# Redesigning an antibody against a nucleotidyl transferase domain

Target, a polymerase nucleotidyl transferase domain-containing protein from the DPANN group: MGWREDLDRFRGLVEKEYSPEKIILFGSRARGDEFTDSDVDLLIVSEKFENMSFRERMIKMQFLWEGDELLEALCYTPDEFEKKKRQFGIVKKGVEEGIAI

Starting antibody Fv: VH: EVQLVESGGGLVQPGGSLRLSCEASEISGRNNYMNWVRQAPGKGLEWVSIIFPFDATYYADSVKGRFTISRDNSKNTMYLQMNSLRAEDTAVYYCARMRGPRGFDFWGQGTLVTVSS VL: QSVLTQPPSVSAAPGQKVTISCSGSSSIPGLLGLSWYQQLPGTAPKLLIYDGSKRPSGIPDRFSGSKSGTSATLGITGLQTGDEADYYCGTMDLASLEFVFGGGTKLTVL

Predicted structure:
Amino acid sequence: MGWREDLDRFRGLVEKEYSPEKIILFGSRARGDEFTDSDVDLLIVSEKFENMSFRERMIKMQFLWEGDELLEALCYTPDEFEKKKRQFGIVKKGVEEGIAI
Amino acid sequence: EVQLVESGGGLVQPGGSLRLSCEASEISGRNNYMNWVRQAPGKGLEWVSIIFPFDATYYADSVKGRFTISRDNSKNTMYLQMNSLRAEDTAVYYCARMRGPRGFDFWGQGTLVTVSS
Amino acid sequence: QSVLTQPPSVSAAPGQKVTISCSGSSSIPGLLGLSWYQQLPGTAPKLLIYDGSKRPSGIPDRFSGSKSGTSATLGITGLQTGDEADYYCGTMDLASLEFVFGGGTKLTVL
């Protein structure tokens, strides 16, 4: 219950600061089989990630996160996302199994 | 309940070095970011440094290249290594916990660093 | 030098109301996570207001905050002699991941 409220607050901040085209929840919390201390796994797509390193994007998303869980935010520009979702891996599985929020 | 206790302050000559420690009851990196904040006698608060997960570190311009923040999670301890100290570094140094955009919700009591010849 | 500007001092009588302003430059748009801190004499700072207007548990509602554009205001009503302190605003510059405090405001309760 608490992590969902934290996620809603986070989404509001990300929408304001980064105008994302897409935010996808994936992993155990999307499937509903999470442990209490499971990470919150997100895919975030925004043109505003242009000219930022992948690590810098994650740190900025982690700063916006107020929950007790570790946020694992995989952040892509739209072009990066389109390329990654066609490759076998976590992005493709996240798109297939995840929940748009 | 989070408790933060600084130590390692003292008198040091200009050009010298000092290492501050901040022991926390917990030093979780999941969503809490440890910082150093200082206050010169009779002056305002000055943010000094922050450490993020994966040891990503950021510093105020006034201390870049001279100060290094680090942590040892096995000891729940954060450090500030201060080199090439100047008189202007004289201050009470606080460790403080930031919980994302909620600001600094926990502060230690501070440790005094005096840089004097 | 300070990116956040506060008046150096304000004063008011017990029972009165006071406001303390905090103005950011255009280089810090939106004042992300704007927070206010009270520092009583000889003590560590204490969080009063976060995210512009929210109170942590234990902070009485006579302390209030508001934020608009690059400006923020701390309001204190029903002033008490125990409110005499220094007050700081602070915000994160998300672009640089550096935190910035305002210069501080000394509140005197006469």

The site centres on a helix bearing I59, K60, Q62, F63 and L64, followed by a loop containing acidic E66 and D68. Helical R9, L13, K16, E17 and Y18 lie alongside. Numbering is sequential along each chain; binder residues are marked VH or VL, and target residues are unmarked.

All structures and binding outcomes here are predicted, not measured. Each trial modifies the best design so far, the incumbent.

## Trial 1

Q: VH R99 pairs with D68, VH G100 grazes the target, and VH P101 rests against F63, L64 and E66. Following VH R99K+G100L+P101D, how does the binder compare with the incumbent?

A: It is predicted to bind far worse. No reliable pose emerges to explain why, though disturbing the glycine and proline may reshape CDR-H3.

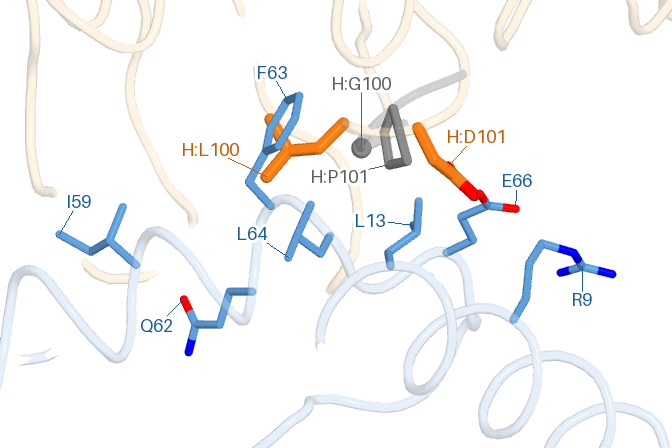
VH P101D+G100L, overlaid on the earlier pose near F63, L64 and E66, with old side chains gray, new ones orange and target residues blue. Here and below, any dashes link polar atoms that lie close in one sampled model; a bond that most other predictions lack is treated as absent in the text.

## Trial 2

Q: In CDR-L3, VL M92 touches F63. Does VL M92I help or hurt?

A: It helps predicted binding and is kept. Isoleucine retains F63, which gains VH I50 and VL L97 as neighbours while losing VH Y33 and VH P101. The stiffer, branched side chain may seat the ring better.

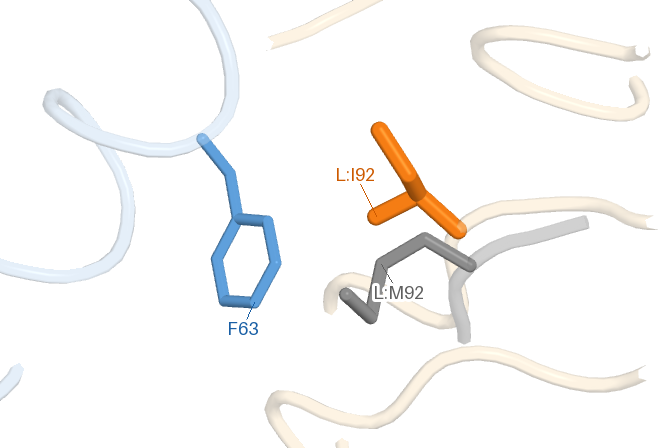
VL M92I beside F63.

## Trial 3

Q: VH N31 contacts G67 and D68, VH R99 pairs with D68, and VH R102 pairs with E66 near positive R9. What consequence does VH N31K+R99K+R102S have?

A: Essentially none for predicted binding; the incumbent stays. VH K31 takes over the D68 salt bridge, and VH S102 hydrogen-bonds to R9 and E66. Gains and losses may cancel.

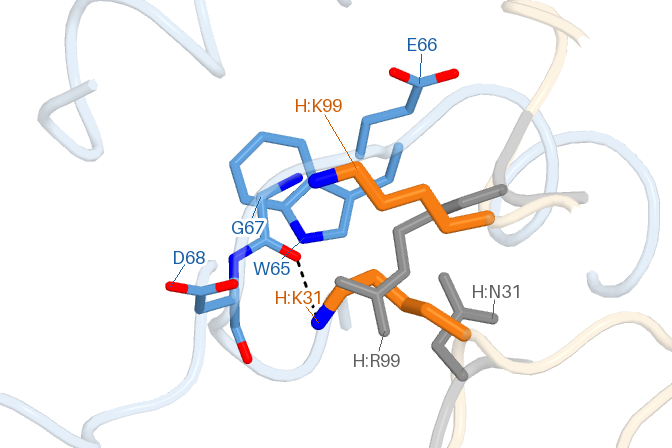
VH N31K+R99K near E66, G67 and D68, with the old binder overlaid on the new pose.

## Trial 4

Q: In CDR-H1, VH Y33 lies against Q62 and hydrogen-bonds to it. Would VH Y33K be a step backward?

A: No, a predicted step forward, and it is kept. Lysine touches F63 and bonds to the backbones of Q62 and W65. Its amine probably suits the carbonyls exposed where the helix ends.

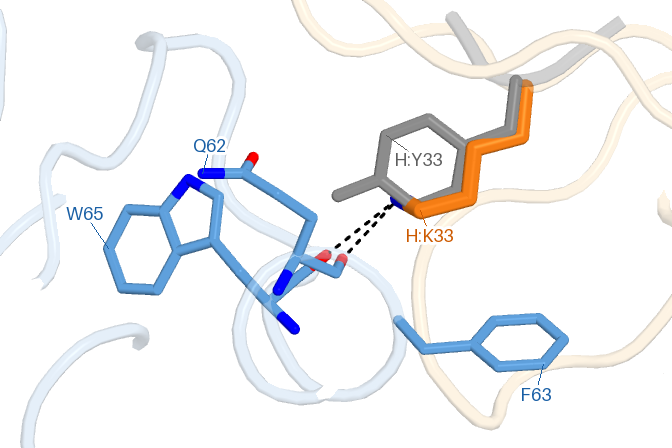
VH Y33K with Q62, F63 and W65.

## Trial 5

Q: VH R99 pairs with D68, VL L97 touches I59, K60 and F63, and VL E98 grazes F63. Following VH R99K + VL L97S+E98R, how does the binder compare?

A: It is predicted to bind better, and all three carry forward. Lysine preserves the salt bridge, serine keeps F63 and hydrogen-bonds to K60, and arginine stays peripheral. A polar partner may suit K60, but no replacement is tested alone.

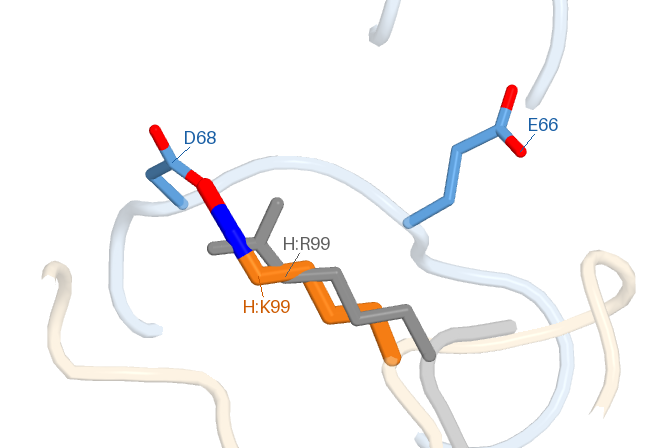
VH R99K beside E66 and D68.

## Trial 6

Q: In CDR-L3, VL L94 nestles among E17, Y18, K60 and F63. Does VL L94D help or hurt?

A: It hurts predicted binding badly. Only its backbone hydrogen bond to K60 survives. Short, charged aspartate probably cannot fill the space and may repel E17.

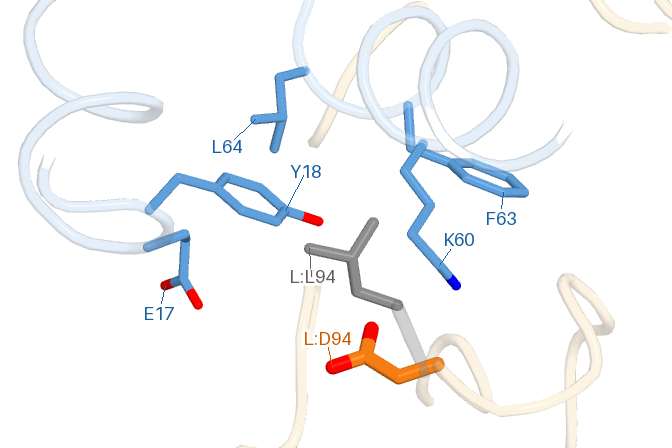
VL L94D among E17, Y18, K60 and F63.

## Trial 7

Q: VH G100 skims F63, W65 and E66, while VL L94 and VL S97 engage K60 and F63. What does VH G100D + VL L94I+S97D do to binding?

A: Predicted binding becomes much weaker. The pose is too uncertain to explain this, though carboxylates near hydrophobic F63 could be costly.

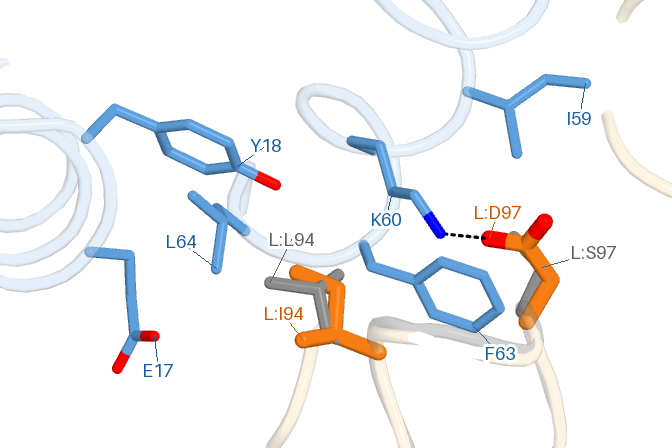
VL L94I+S97D near K60 and F63.

## Trial 8

Q: In CDR-H2, VH F54 leans on L70. Would VH F54L be a step backward?

A: No, the prediction is more like standing still, and phenylalanine stays. Leucine only brushes Q62 and L70, suggesting the aromatic contact contributes little.

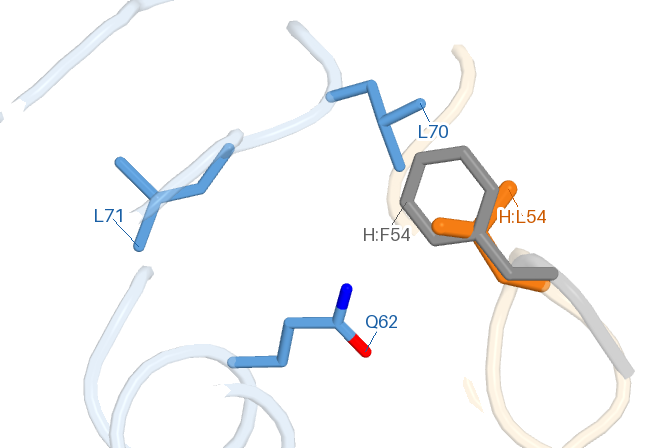
VH F54L near Q62 and L70.

## Trial 9

Q: VH F52 covers I59, Q62 and F63, VH R102 pairs with E66 beside R9, and VL L31 lacks a lasting contact. Following VH F52L+R102S + VL L31N, how does the binder compare?

A: It is predicted to bind better and becomes the incumbent. Leucine keeps F63, serine hydrogen-bonds to R9 and E66, and asparagine meets K16 and bonds to E17. VL D51 gains a salt bridge with R9. Relieving repulsion at R9 may help, but the same serine appeared in neutral trial 3, so credit stays with the combination.

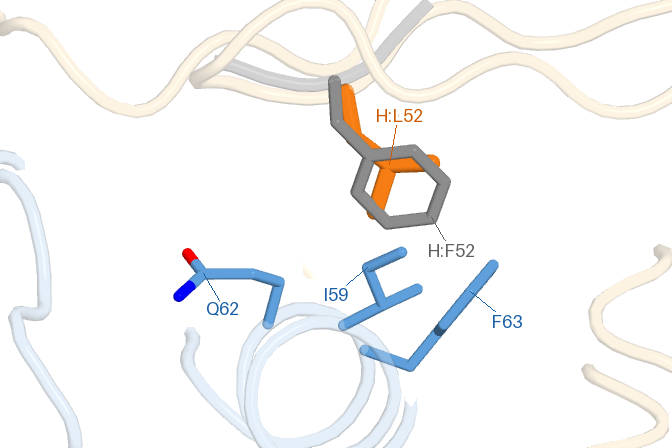
VH F52L with I59, Q62 and F63.

## Trial 10

Q: VH K99 pairs with D68, VH G100 skims the surface, and VL N31 bonds to E17. Does VH K99E+G100R + VL N31A help or hurt?

A: It hurts greatly in the prediction. Alanine retains K16 and E17, but the D68 bridge disappears, and arginine reaches E66 while approaching R9. Mismatched charges are a plausible cause.

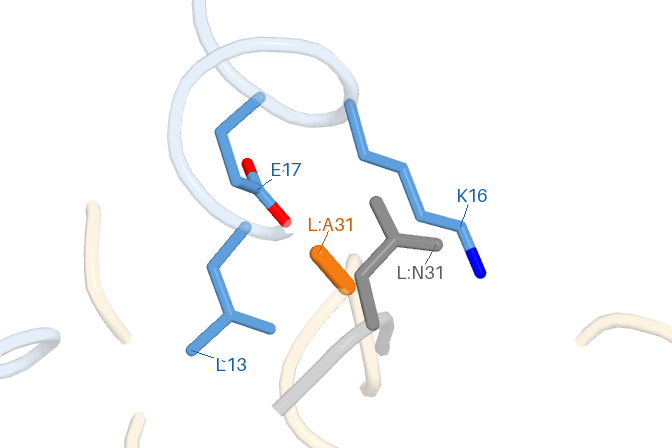
VL N31A near L13, K16 and E17.

## Trial 11

Q: In CDR-L1, VL L32 touches E17 and L64. What consequence does VL L32V have?

A: Predicted binding is essentially unchanged, so leucine stays. Valine scarcely reaches L13, E17 and L64, suggesting that close packing here is dispensable.

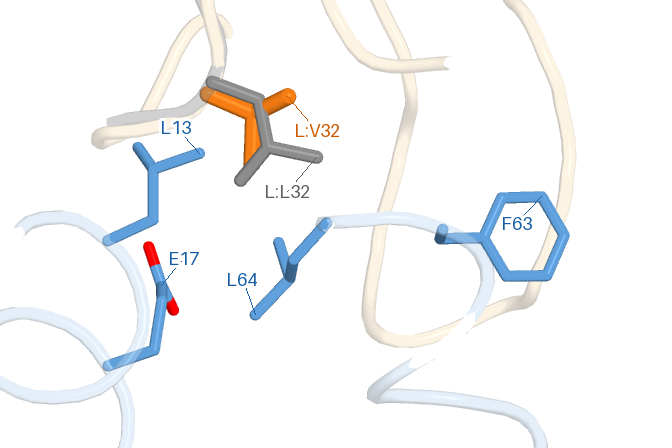
VL L32V near L13, E17 and L64.

## Trial 12

Q: In CDR-L3, VL S96 just reaches K60. Would VL S96E be a step backward?

A: No, predicted binding stands still, and serine stays. Glutamate finds no stable partner and probably faces solvent.

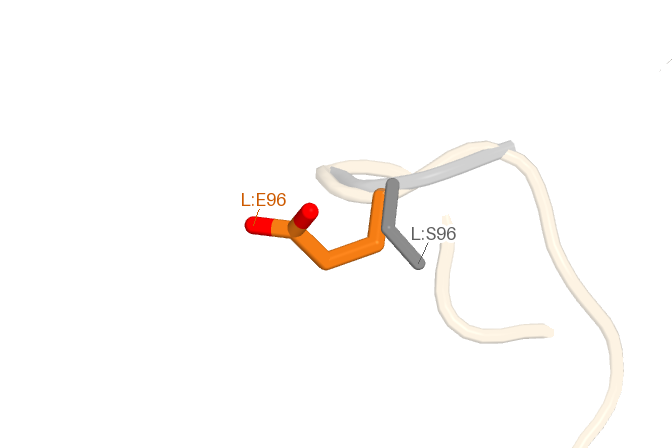
VL S96E, with no target residue close enough to draw.

## Trial 13

Q: VL L32 still contacts E17 and L64. Following VL L32T, how does the binder compare?

A: It is predicted to bind comparably and is not adopted. Threonine, like valine, makes only glancing contact, so this position seems to tolerate a small polar group.

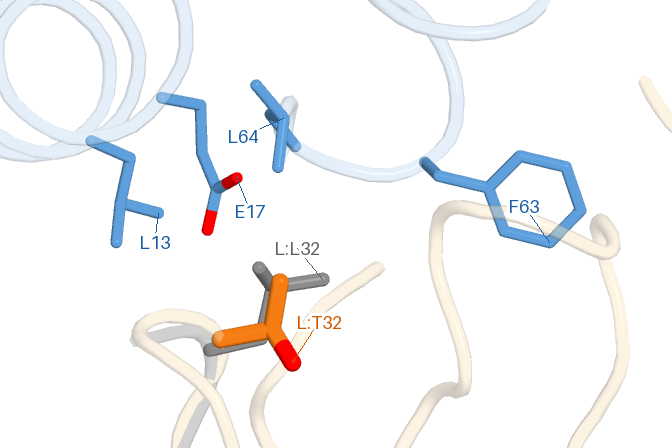
VL L32T near L13, E17 and L64.

## Trial 14

Q: VH I50 and VL I92 flank F63, while VH P101 meets L64 and E66. Does VH I50F+P101Y + VL I92F help or hurt?

A: It sharply hurts predicted binding. Both phenylalanines touch F63 and tyrosine adds L13, yet hydrogen bonds from VH K33 to W65 and VH S102 to R9 vanish. The added bulk may wedge the surfaces apart.

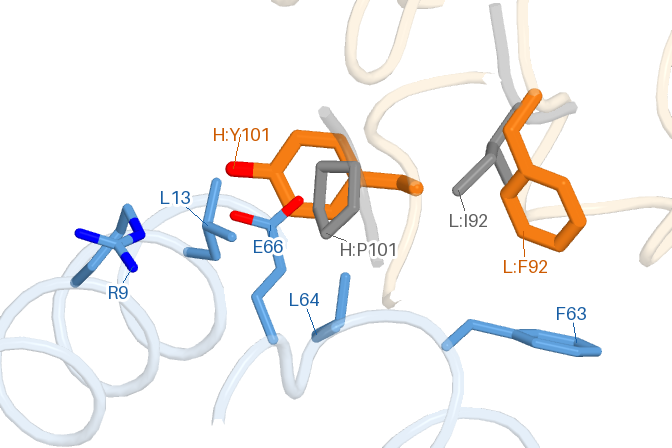
VH P101Y + VL I92F around L13, F63, L64 and E66.

## Trial 15

Q: In CDR-H2, VH Y58 rests on I59. What consequence does VH Y58M have?

A: None of note for predicted binding; tyrosine stays. Methionine keeps I59 while contacts elsewhere shuffle, suggesting that a nonpolar surface suffices.

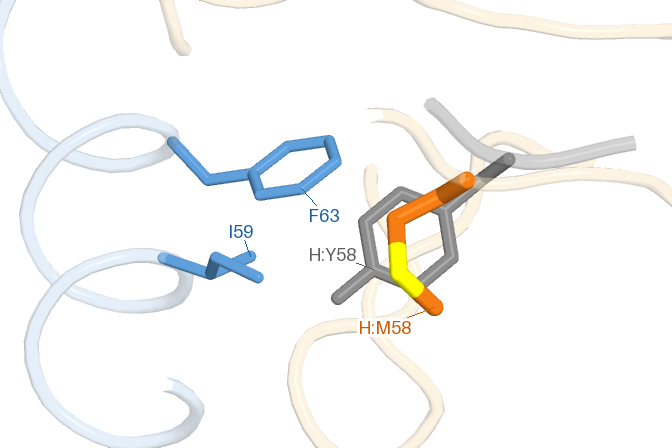
VH Y58M near I59 and F63.

## Trial 16

Q: VH Y58 again starts against I59. Would VH Y58F be a step backward?

A: No, the prediction is level, and the incumbent remains. Phenylalanine touches I59 and F63, so the hydroxyl appears unnecessary and the extra contact unimportant.

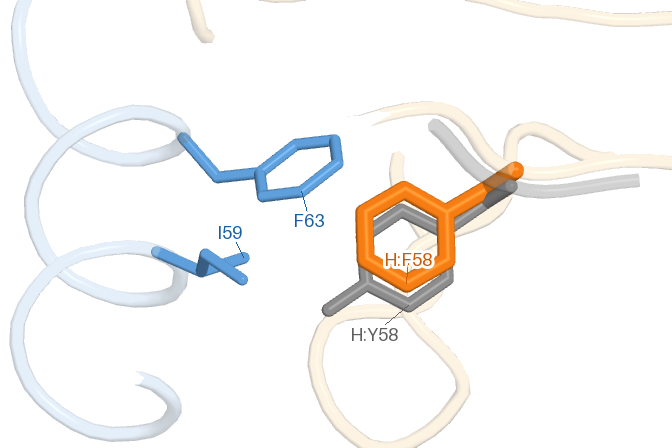
VH Y58F near I59 and F63.

## Trial 17

Q: VH F54 touches L70 and E72, VH P101 touches L64 and E66, and VL L32 touches E17 and L64. Following VH F54W+P101Y + VL L32K, how does the binder compare?

A: It is predicted to bind far worse. Tryptophan shifts to M58 and Q62, tyrosine and lysine both meet L13, and VH S102 loses its bond to R9. Trial 14 shares that loss and VH P101Y, which suggests crowding by tyrosine without proving it.

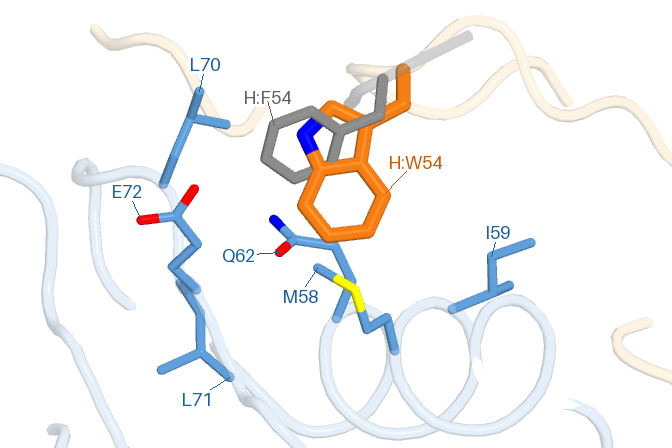
VH F54W among M58, Q62, L70 and E72.

## Trial 18

Q: VH K33 bonds to the Q62 and W65 backbones, VH L52 touches F63, and VH F54 meets L70 and E72. Does VH K33T+L52T+F54W help or hurt?

A: It hurts predicted binding. VH T52 bonds to Q62 and tryptophan to R55 and L71, but VH T33 disengages and VH S102 loses its hydrogen bonds. Threonine is probably too short to stand in for lysine, though the causes cannot be separated.

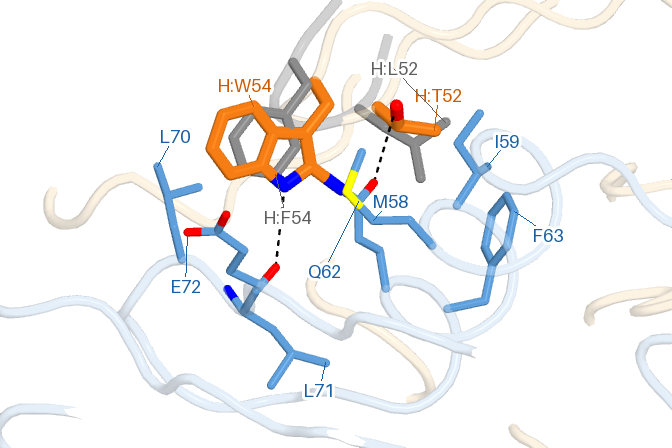
VH F54W+L52T near M58, Q62, F63 and L71.

## What this target wants

The best design carries VH Y33K+F52L+R99K+R102S + VL L31N+M92I+L97S+E98R. It is predicted to bind far better than the start, with a confidently modelled interface.

Final sequence: VH: EVQLVESGGGLVQPGGSLRLSCEASEISGRNNKMNWVRQAPGKGLEWVSIILPFDATYYADSVKGRFTISRDNSKNTMYLQMNSLRAEDTAVYYCARMKGPSGFDFWGQGTLVTVSS VL: QSVLTQPPSVSAAPGQKVTISCSGSSSIPGNLGLSWYQQLPGTAPKLLIYDGSKRPSGIPDRFSGSKSGTSATLGITGLQTGDEADYYCGTIDLASSRFVFGGGTKLTVL

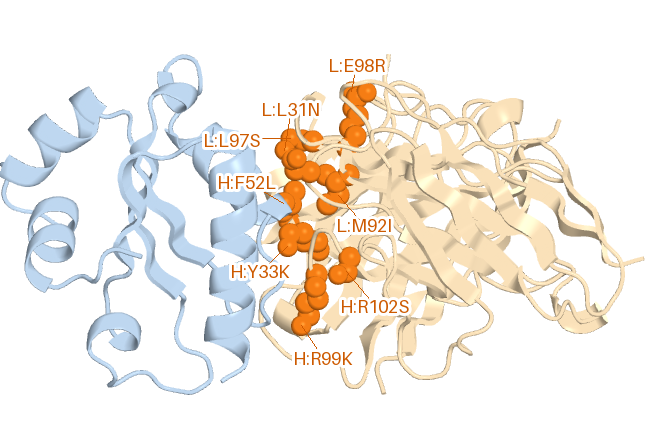
The final complex, with the target pale blue, the binder pale orange and side chains changed from the start as orange spheres.

The predictions favor medium-sized aliphatic side chains around F63: VH I50, VH L52, VL I92 and VL L94. Around these, they favor matched polar partners: VH K33 for the backbone at the helix end, VH K99 for D68, VH S102 between R9 and E66, VL N31 for E17 and VL S97 for K60. Single replacements support VH K33, VL I92 and VL L94; the other preferences rest on combinations.

VH positions 54 and 58 and VL positions 32 and 96 tolerate the single replacements tried, without predicted gain. The predictions argue against aspartate at VL 94, and against combinations that shorten VH K33, reverse the charge facing D68, crowd F63 with aromatic rings, or replace VH G100 or VH P101.